The target is a Sel1 repeat-containing protein from Luteibacter.

Target sequence: MRHRLSSAAWLWLLLPLPAMATPCTSSSPTTAEIISQGLGAPSVPIERRRELTDKLLCSALAGNVESQEVAGLLYYAGPARHGNVLPRDLSRARRLLTAAANRGRRHAMHVLAELELLDGHAYEAALWTRVEHELHGSGHSPTNTLQRRIEAGVSPDQRLDRDVALKVQTIREAMLTDITPSS

Starting minibinder: MISPEEEKEENRQIMEFLLKIYPEVKEIVRKTGSPEAQKALHILEFILLFYFPEFQEEIEKVFDR

A model of the two together, with the target as the first chain:
């Protein structure tokens, strides 16, 4: 019984694929090009903004880390930003921001920490603010203000220190792999 | 380490610099129609709107002009 259910669960992933059947390519445009063409700009016609957003989401699905960060920001902000055509969707924002944060994107770490705090996940919020601090420092980042807010609500914890160190090491290794791909 | 007040002040200085540039780029677009200036304007708007949420009301007042 249990072995049959494991096999059936695997086959379930192979059947009824999502309606998004169009293969995404990573060729172009870049995330910066998409932004420069008016992504999220209220003065740009909505049909054009939808087109640019679809390109961004396609790039994020293809694994482009900058597009994952930006798409996560759009789902986090939602339609309160009048030029944004994506709904507020914290589940999708978390997935995209986590993917980008695990590959070293600084702003993704910051927003993910805010998102985790909103969801009542104080430990995860503290983890991500500490990780951002260790990797990118406290210079010009808004993260220091957020970090102090979160840490005021979290007691000192040696387990948190160790989890931060491990996550930092893992992210540094991922960033090196991105620069020097393994064979 | 810098304090939270010092960090917010540094971010304000960056935001104010970008916001001071914004009307000048917008005027260049209006006067010249330059596609490069338009791209720069879009990038500047995106950064201000999504990377400086703590100053959103101040930023939007300038955008409405």
């Amino acid at each position: 019984m249990r072995h049959r259910l494991s096999s059936a669960a695997w086959l379930w992933l192979l059947l009824p694929l999502p309606a998004m059947a169009t293969p995404c390519t990573s060729s172009s445009p870049t995330t910066a090009e998409i932004i420069s063409q008016g992504l999220g700009a209220p003065s740009v016609p909505i049909e054009r903004r939808r087109e640019l957003t679809d390109k961004l989401l396609c790039s994020a699905l293809a694994g482009n880390v900058e597009s994952q960060e930006v798409a996560g920001l759009l789902y986090y902000a939602g339609p309160a930003r009048h030029g944004n055509v994506l709904p507020r969707d914290l589940s999708r924002a978390r997935r995209l921001l986590t993917a980008a944060a695990n590959r070293g994107r600084r702003h993704a770490m910051h927003v993910l920490a805010e998102l985790e705090l909103l969801d009542g996940h104080a430990y995860e919020a503290a983890l991500w603010t500490r990780v951002e601090h260790e990797l990118h420092g406290s210079g010009h980042s808004p993260t220091n203000t957020l970090q102090r807010r979160i840490e005021a609500g979290v007691s000192p914890d040696q387990r948190l220190d160790r989890d931060v160190a491990l996550k930092v090491q893992t992210i540094r290794e991922a960033m090196l792999t991105d620069i020097t791909p393994s064979s | 380490m810098i304090s939270p007040e010092e960090e917010k002040e540094e971010n304000r200085q960056i935001m104010e610099f970008l916001l001071k540039i914004y009307p000048e780029v917008k005027e260049i677009v209006r006067k010249t129609g330059s596609p490069e200036a338009q791209k720069a304007l879009h990038i500047l708007e995106f950064i201000l709107l999504f990377y400086f949420p703590e100053f959103q009301e101040e930023i939007e007042k300038v955008f409405d002009r």

Every structure and effect on binding described here comes from a structure prediction model, so each is presumably a fair guess, but none is a measurement.

The first variant carries the swap E45R in the binder's second helix, and predicted binding is much weaker. The original glutamate only grazes target A41, so there is little contact to lose, yet with arginine the model cannot place the binder with confidence. The swap reverses a charge, but the contacts do not explain so large an effect. The starting design remains the incumbent.

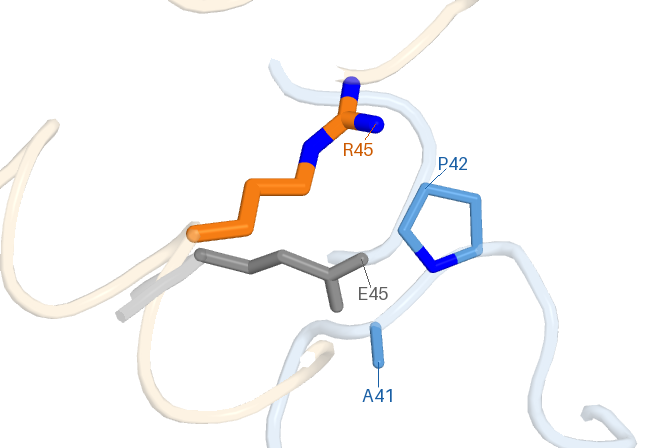
Binder swap E45R beside target A41 and P42, with the old side chain gray, the new one orange and target residues blue. In every panel, a dashed line is a polar contact in that particular model; some don't hold up in repeat predictions, and the text doesn't count them.

Combining I2Y, E7D, E45R and F50Y improves predicted binding. Binder F50 lay against target L74, A77 and R81; in a shifted pose, Y50 rests on L73 and H107 and hydrogen-bonds to E69 and H107, as a ring with a hydroxyl can. Binder R45 now meets target P42 and bonds to the backbone of G40 and H82, so its effect appears to depend on context.

Near the binder's N-terminus, Y2 settles on target R148, which I2 only brushed. Binder D7 gives up the glutamate's contacts along target S141 to N144 and just reaches T145. No swap can be credited alone, and all four pass into the new incumbent.

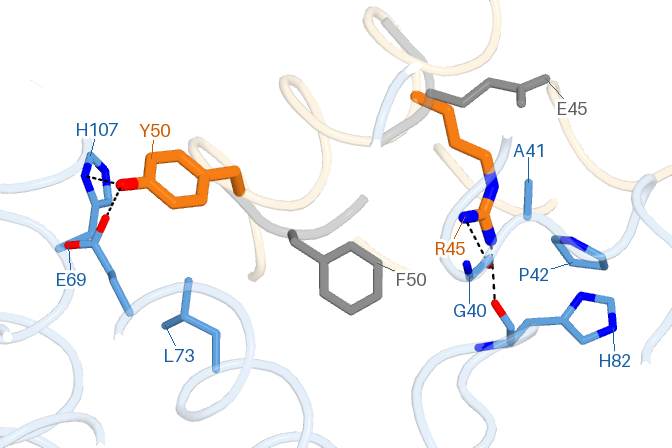
F50Y and E45R with target G40, P42, E69, L73, H82 and H107.

With E10M, K39P, I43Q and R45F, the design is far less likely to bind, by the model. No reliable pose emerges. In the incumbent, binder K39 forms a salt bridge with target E33 and joins binder I43 against target S36, while E10 has no lasting contact. Proline may disrupt the second helix, and phenylalanine cannot supply the hydrogen bonds of R45, but these effects are not separated.

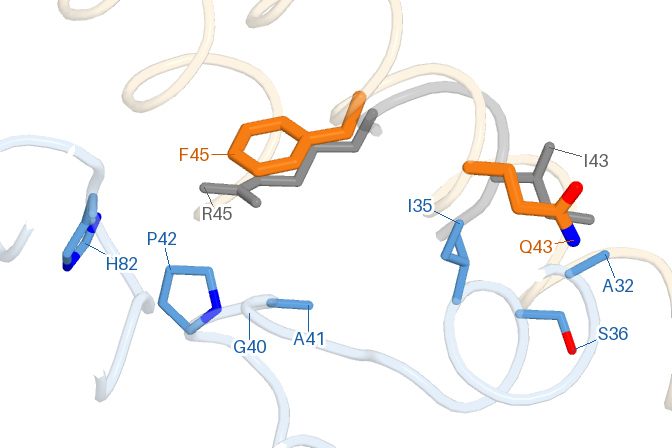
I43Q and R45F near target I35, S36, P42 and H82.

Y50Q alone is predicted to weaken binding greatly, leaving the binder's placement uncertain. Glutamine can in principle form hydrogen bonds like those the tyrosine makes to target E69 and H107. It lacks the broad ring that covers target L73 and H107, however, which suggests that polar groups are not enough here.

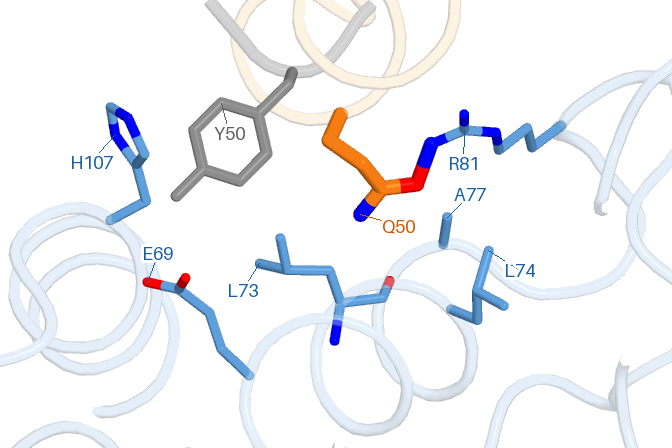
Y50Q among target E69, L73, L74 and H107.

Predicted binding also falls sharply with D64P, near the end of the binder's third helix. The aspartate lies against target P42 and H82 and hydrogen-bonds to the histidine, whereas the proline variant finds no convincing pose. Loss of that bond, distortion of the helix end, or both could be responsible.

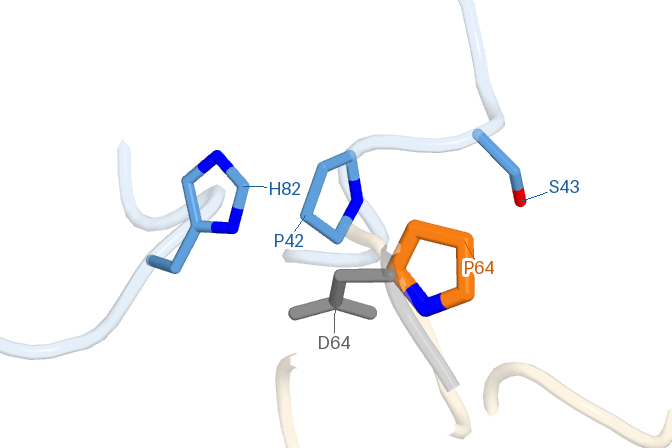
D64P beside target P42, S43 and H82.

The next variant joins E10A, N11E, H42N and R45E, and predicted binding is reduced. Binder position 10 stays out of contact, E11 gains target P42, and N42 keeps the histidine's bond to the backbone of target S36 but not that to G38. Binder E45 bonds to target S43 in place of G40 and H82. As the pose shifts, binder Y50 loses its bond to target E69 and its packing on H107. The cost cannot be assigned to any one change.

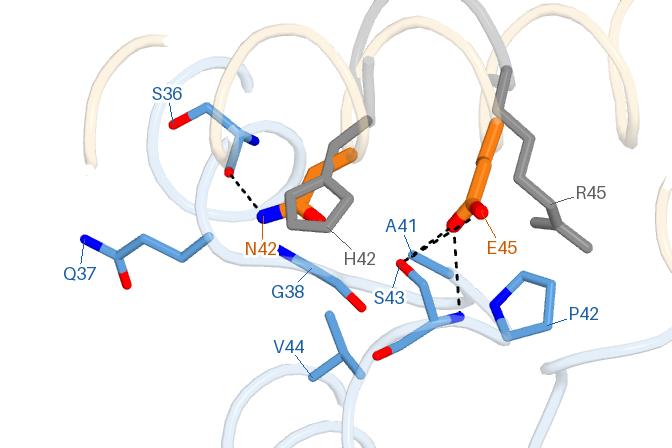
H42N and R45E along target S36, G38, A41, P42 and S43.

Together, I43N, R45H, Y50N and Y51H make predicted binding much weaker, with no dependable pose. In the incumbent, both binder tyrosines lean on target H107, I43 leans on target S36, and R45 bonds to the target's backbone. Putting smaller or more polar groups at all these sites plausibly removes too much packing surface.

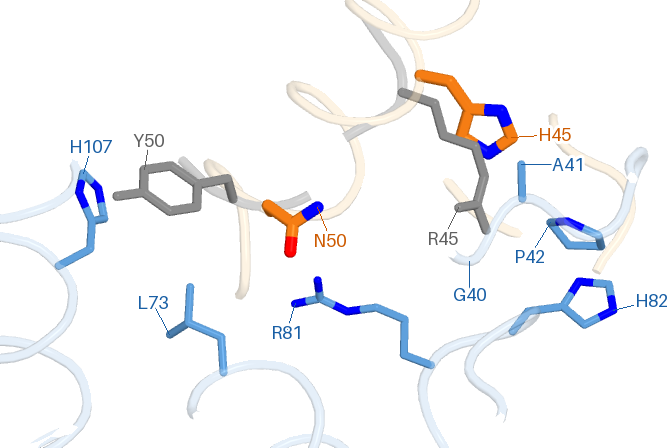
Y50N and R45H with target P42, L73, H82 and H107.

The single swap F46M leaves the design far less likely to bind, by the model. Binder F46 sits on target I35 and V70, and the methionine variant cannot be placed reliably. Since methionine is also hydrophobic, this patch seems to need more than grease, perhaps the flat, rigid shape of a phenyl ring.

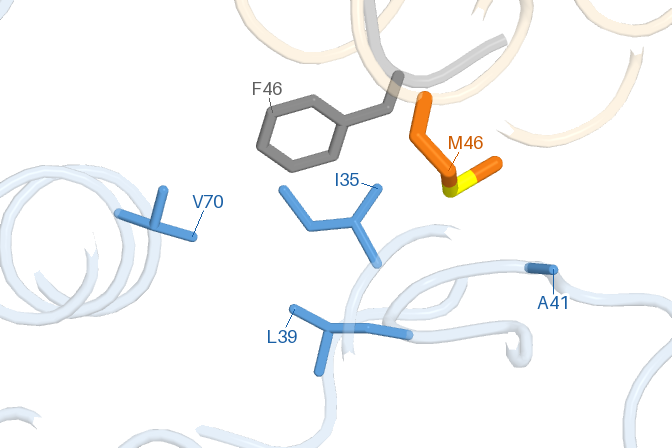
F46M against target I35, L39, A41 and V70.

F52H, in the loop after the binder's second helix, reduces predicted binding. Neither side chain holds a persistent contact with the target, although the pose moves. The phenylalanine may help to organize the binder's own loop, but the contacts offer no direct explanation.

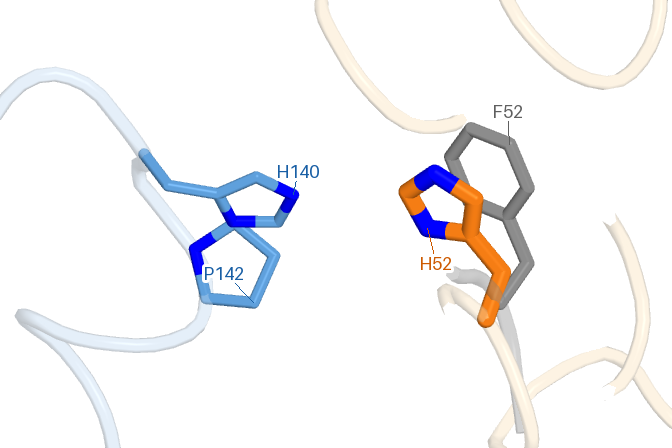
F52H near target H140 and P142.

Pairing E24G with H42N is predicted to strengthen binding. Position 24, in the binder's first helix, has no regular target partner before or after. Binder N42 fits against target S36 and G38 as histidine did, retaining the backbone hydrogen bond to S36 and losing the one to G38. A compact amide may suit this spot, but the contacts show no obvious gain and neither swap is isolated. Both enter the incumbent.

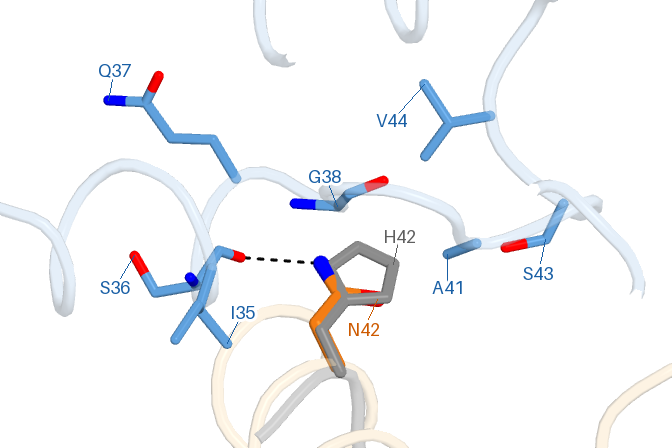
H42N beside target S36, Q37 and G38.

With K26R, predicted binding is essentially unchanged. Neither lysine nor arginine at this first-helix position engages the target consistently, and the positive charge is preserved, so a neutral result is reasonable. The incumbent keeps K26.

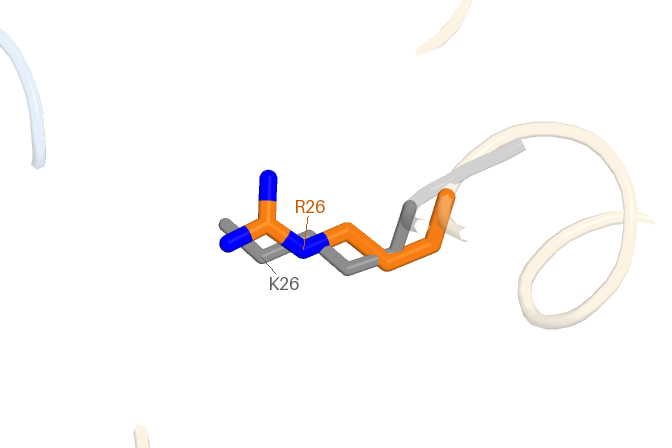
K26R on the binder, with no target residue close enough to draw.

A variant bearing Y2W, F46Y, Y50E and E60N has greatly reduced predicted binding and no trustworthy pose. Binder Y2 had rested on target R148, and binder E60 had bonded to the backbone of target H82. Among several possible causes, Y46 brings a hydroxyl to nonpolar target I35 and V70, while E50 replaces a ring with a negative charge near target E69.

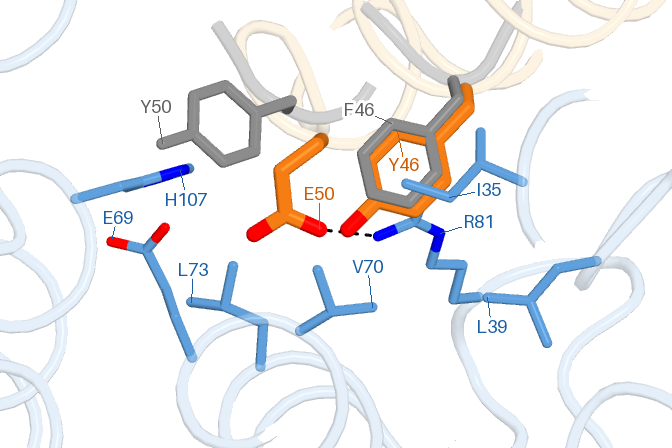
Y50E and F46Y among target I35, E69, V70, L73 and H107.

On its own, N11E is predicted to weaken binding severely. Binder N11 lies against target P142 in this incumbent, whereas glutamate scarcely reaches it. The pose shifts: binder F46 gains target L74, but Y50 loses its bond to target E69 and its packing on H107, and binder Q56 loses its bond to the backbone of target A80. The added charge may be poorly accommodated beside this target loop, with effects that spread across the interface.

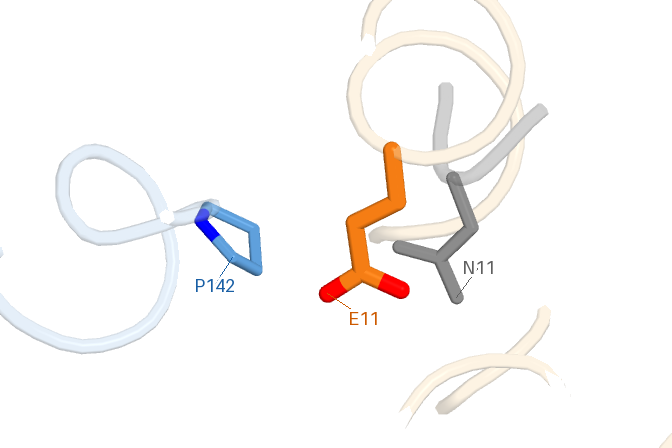
N11E next to target P142.

The set R45V, F46L, Q56M and E60R makes binding far less likely, by the model, and the pose is unresolved. In the incumbent, binder R45, Q56 and E60 all hydrogen-bond to the target's backbone. Valine and methionine side chains are poor substitutes for such bonding, and E60R reverses a charge. Leucine also removes the ring from target I35 and V70, which may matter given the result for F46M.

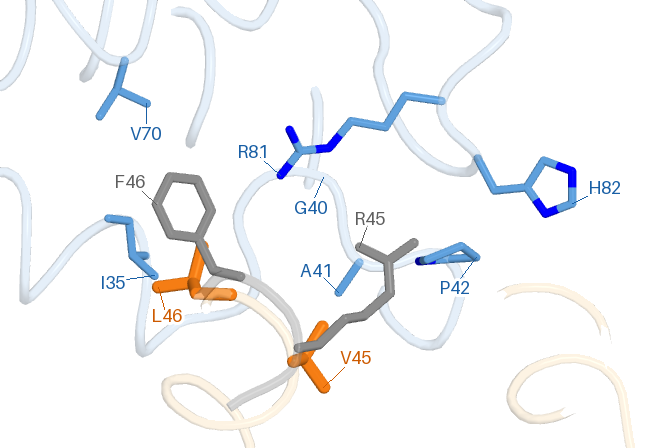
F46L and R45V with target I35, G40, P42, V70 and H82.

Predicted binding is stronger with L49V, which joins the incumbent. Leucine pressed against target R81, while the shorter valine only skims it, and the binder repositions. Binder F46 adds target L39 and L74 to its contacts, and binder Y2 gains target N144. Trimming the side chain may let the phenyl ring seat more fully.

Binder Y50 meanwhile gives up its bond to target E69 and its packing on H107, and binder Q56 its bond to target A80. The same losses accompanied N11E, so they cannot by themselves account for that variant's outcome.

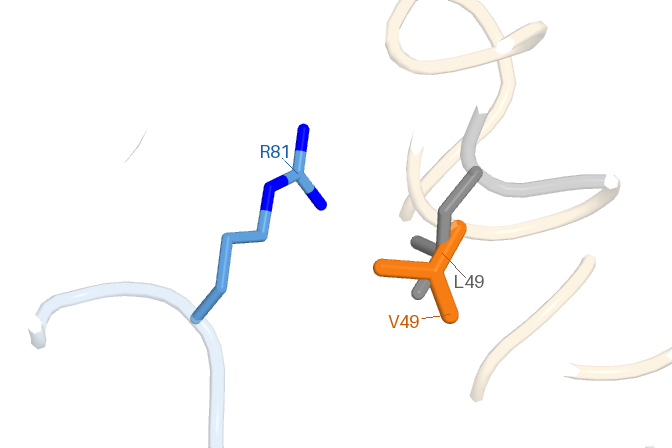
L49V beside target R81.

Introducing Q38M, N42E, F46Y and Q56M sharply reduces predicted binding, and no credible pose remains. Binder Q38 had only glancing contact with target S36, but N42 bonded to its backbone and binder Q56 bonded to target R81. Those bonds are put at risk, and a tyrosine hydroxyl may be unwelcome among target I35, L39, V70 and L74. The individual contributions are unknown.

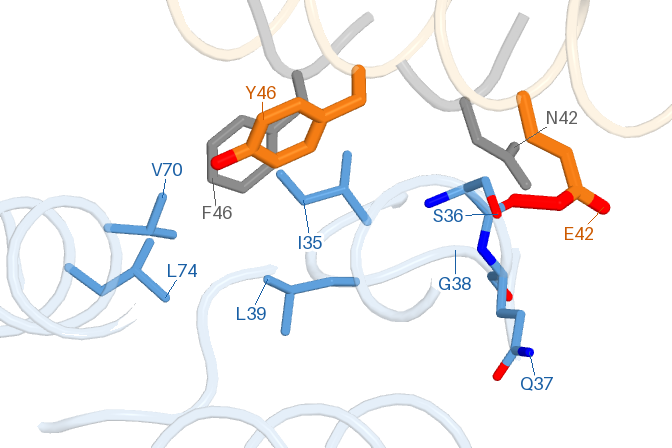
N42E and F46Y near target S36, G38, L39, V70 and L74.

For N42H, F46I, Y50L and P53V together, predicted binding is much weaker, again without a secure placement. Binder P53 hardly meets target R81, and histidine at binder position 42 was compatible with earlier poses. Suspicion therefore falls on the loss of the F46 and Y50 rings, which both contact target L74 and cover the surface around it, though the variant does not isolate them.

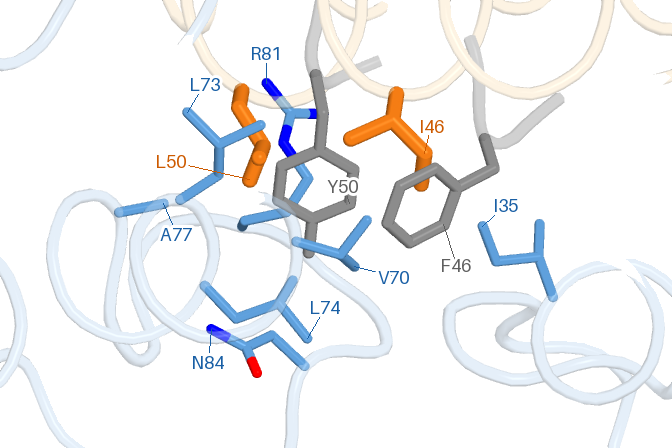
Y50L and F46I among target I35, V70, L73, L74, A77 and R81.

The best design overall is the incumbent produced by L49V. It carries I2Y, E7D, E24G, H42N, E45R, L49V and F50Y. Its interface is modelled with confidence, and its predicted binding is much stronger than that of the start.

Final sequence: MYSPEEDKEENRQIMEFLLKIYPGVKEIVRKTGSPEAQKALNILRFILVYYFPEFQEEIEKVFDR

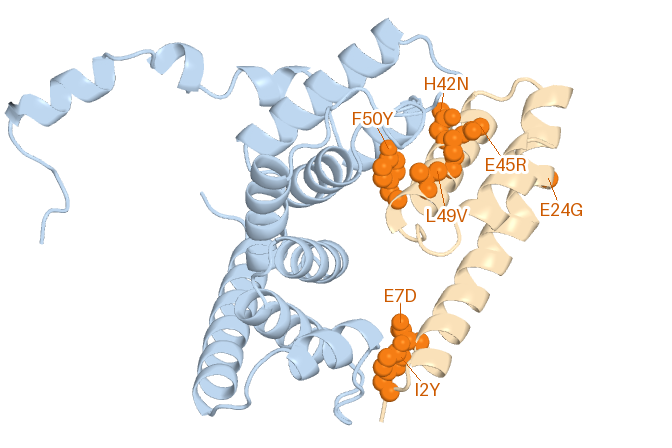
The final complex, with the target pale blue, the binder pale orange and side chains that differ from the start as orange spheres.

The predictions favor a binder that presents aromatic rings from its second helix. Position 46 is best served by phenylalanine, lying on target I35, L39, V70 and L74. Binder Y50 covers target L73, L74, A77 and R81 and bonds through its own backbone to H107, while binder Y51 meets target L73 and H107 and hydrogen-bonds to E69. Beside these rings, position 49 does better with valine than with leucine.

Around this core, the favored design holds target S36 with binder K39, I43 and a small hydrogen-bonding N42. At the edges, binder Q56 offers an amide to target R81, and the ring of binder Y2 lies along target P142 to T145, bonding to T145. Arginine at binder position 45 is favored only in combination with other swaps, and it is not among the main final contacts.

The predictions argue against giving up the ring at binder position 46 or 50, and against glutamate at 11, histidine at 52 or proline at 64. The last three positions lie outside the final core, so even peripheral swaps are best judged by their effect on the whole modelled pose.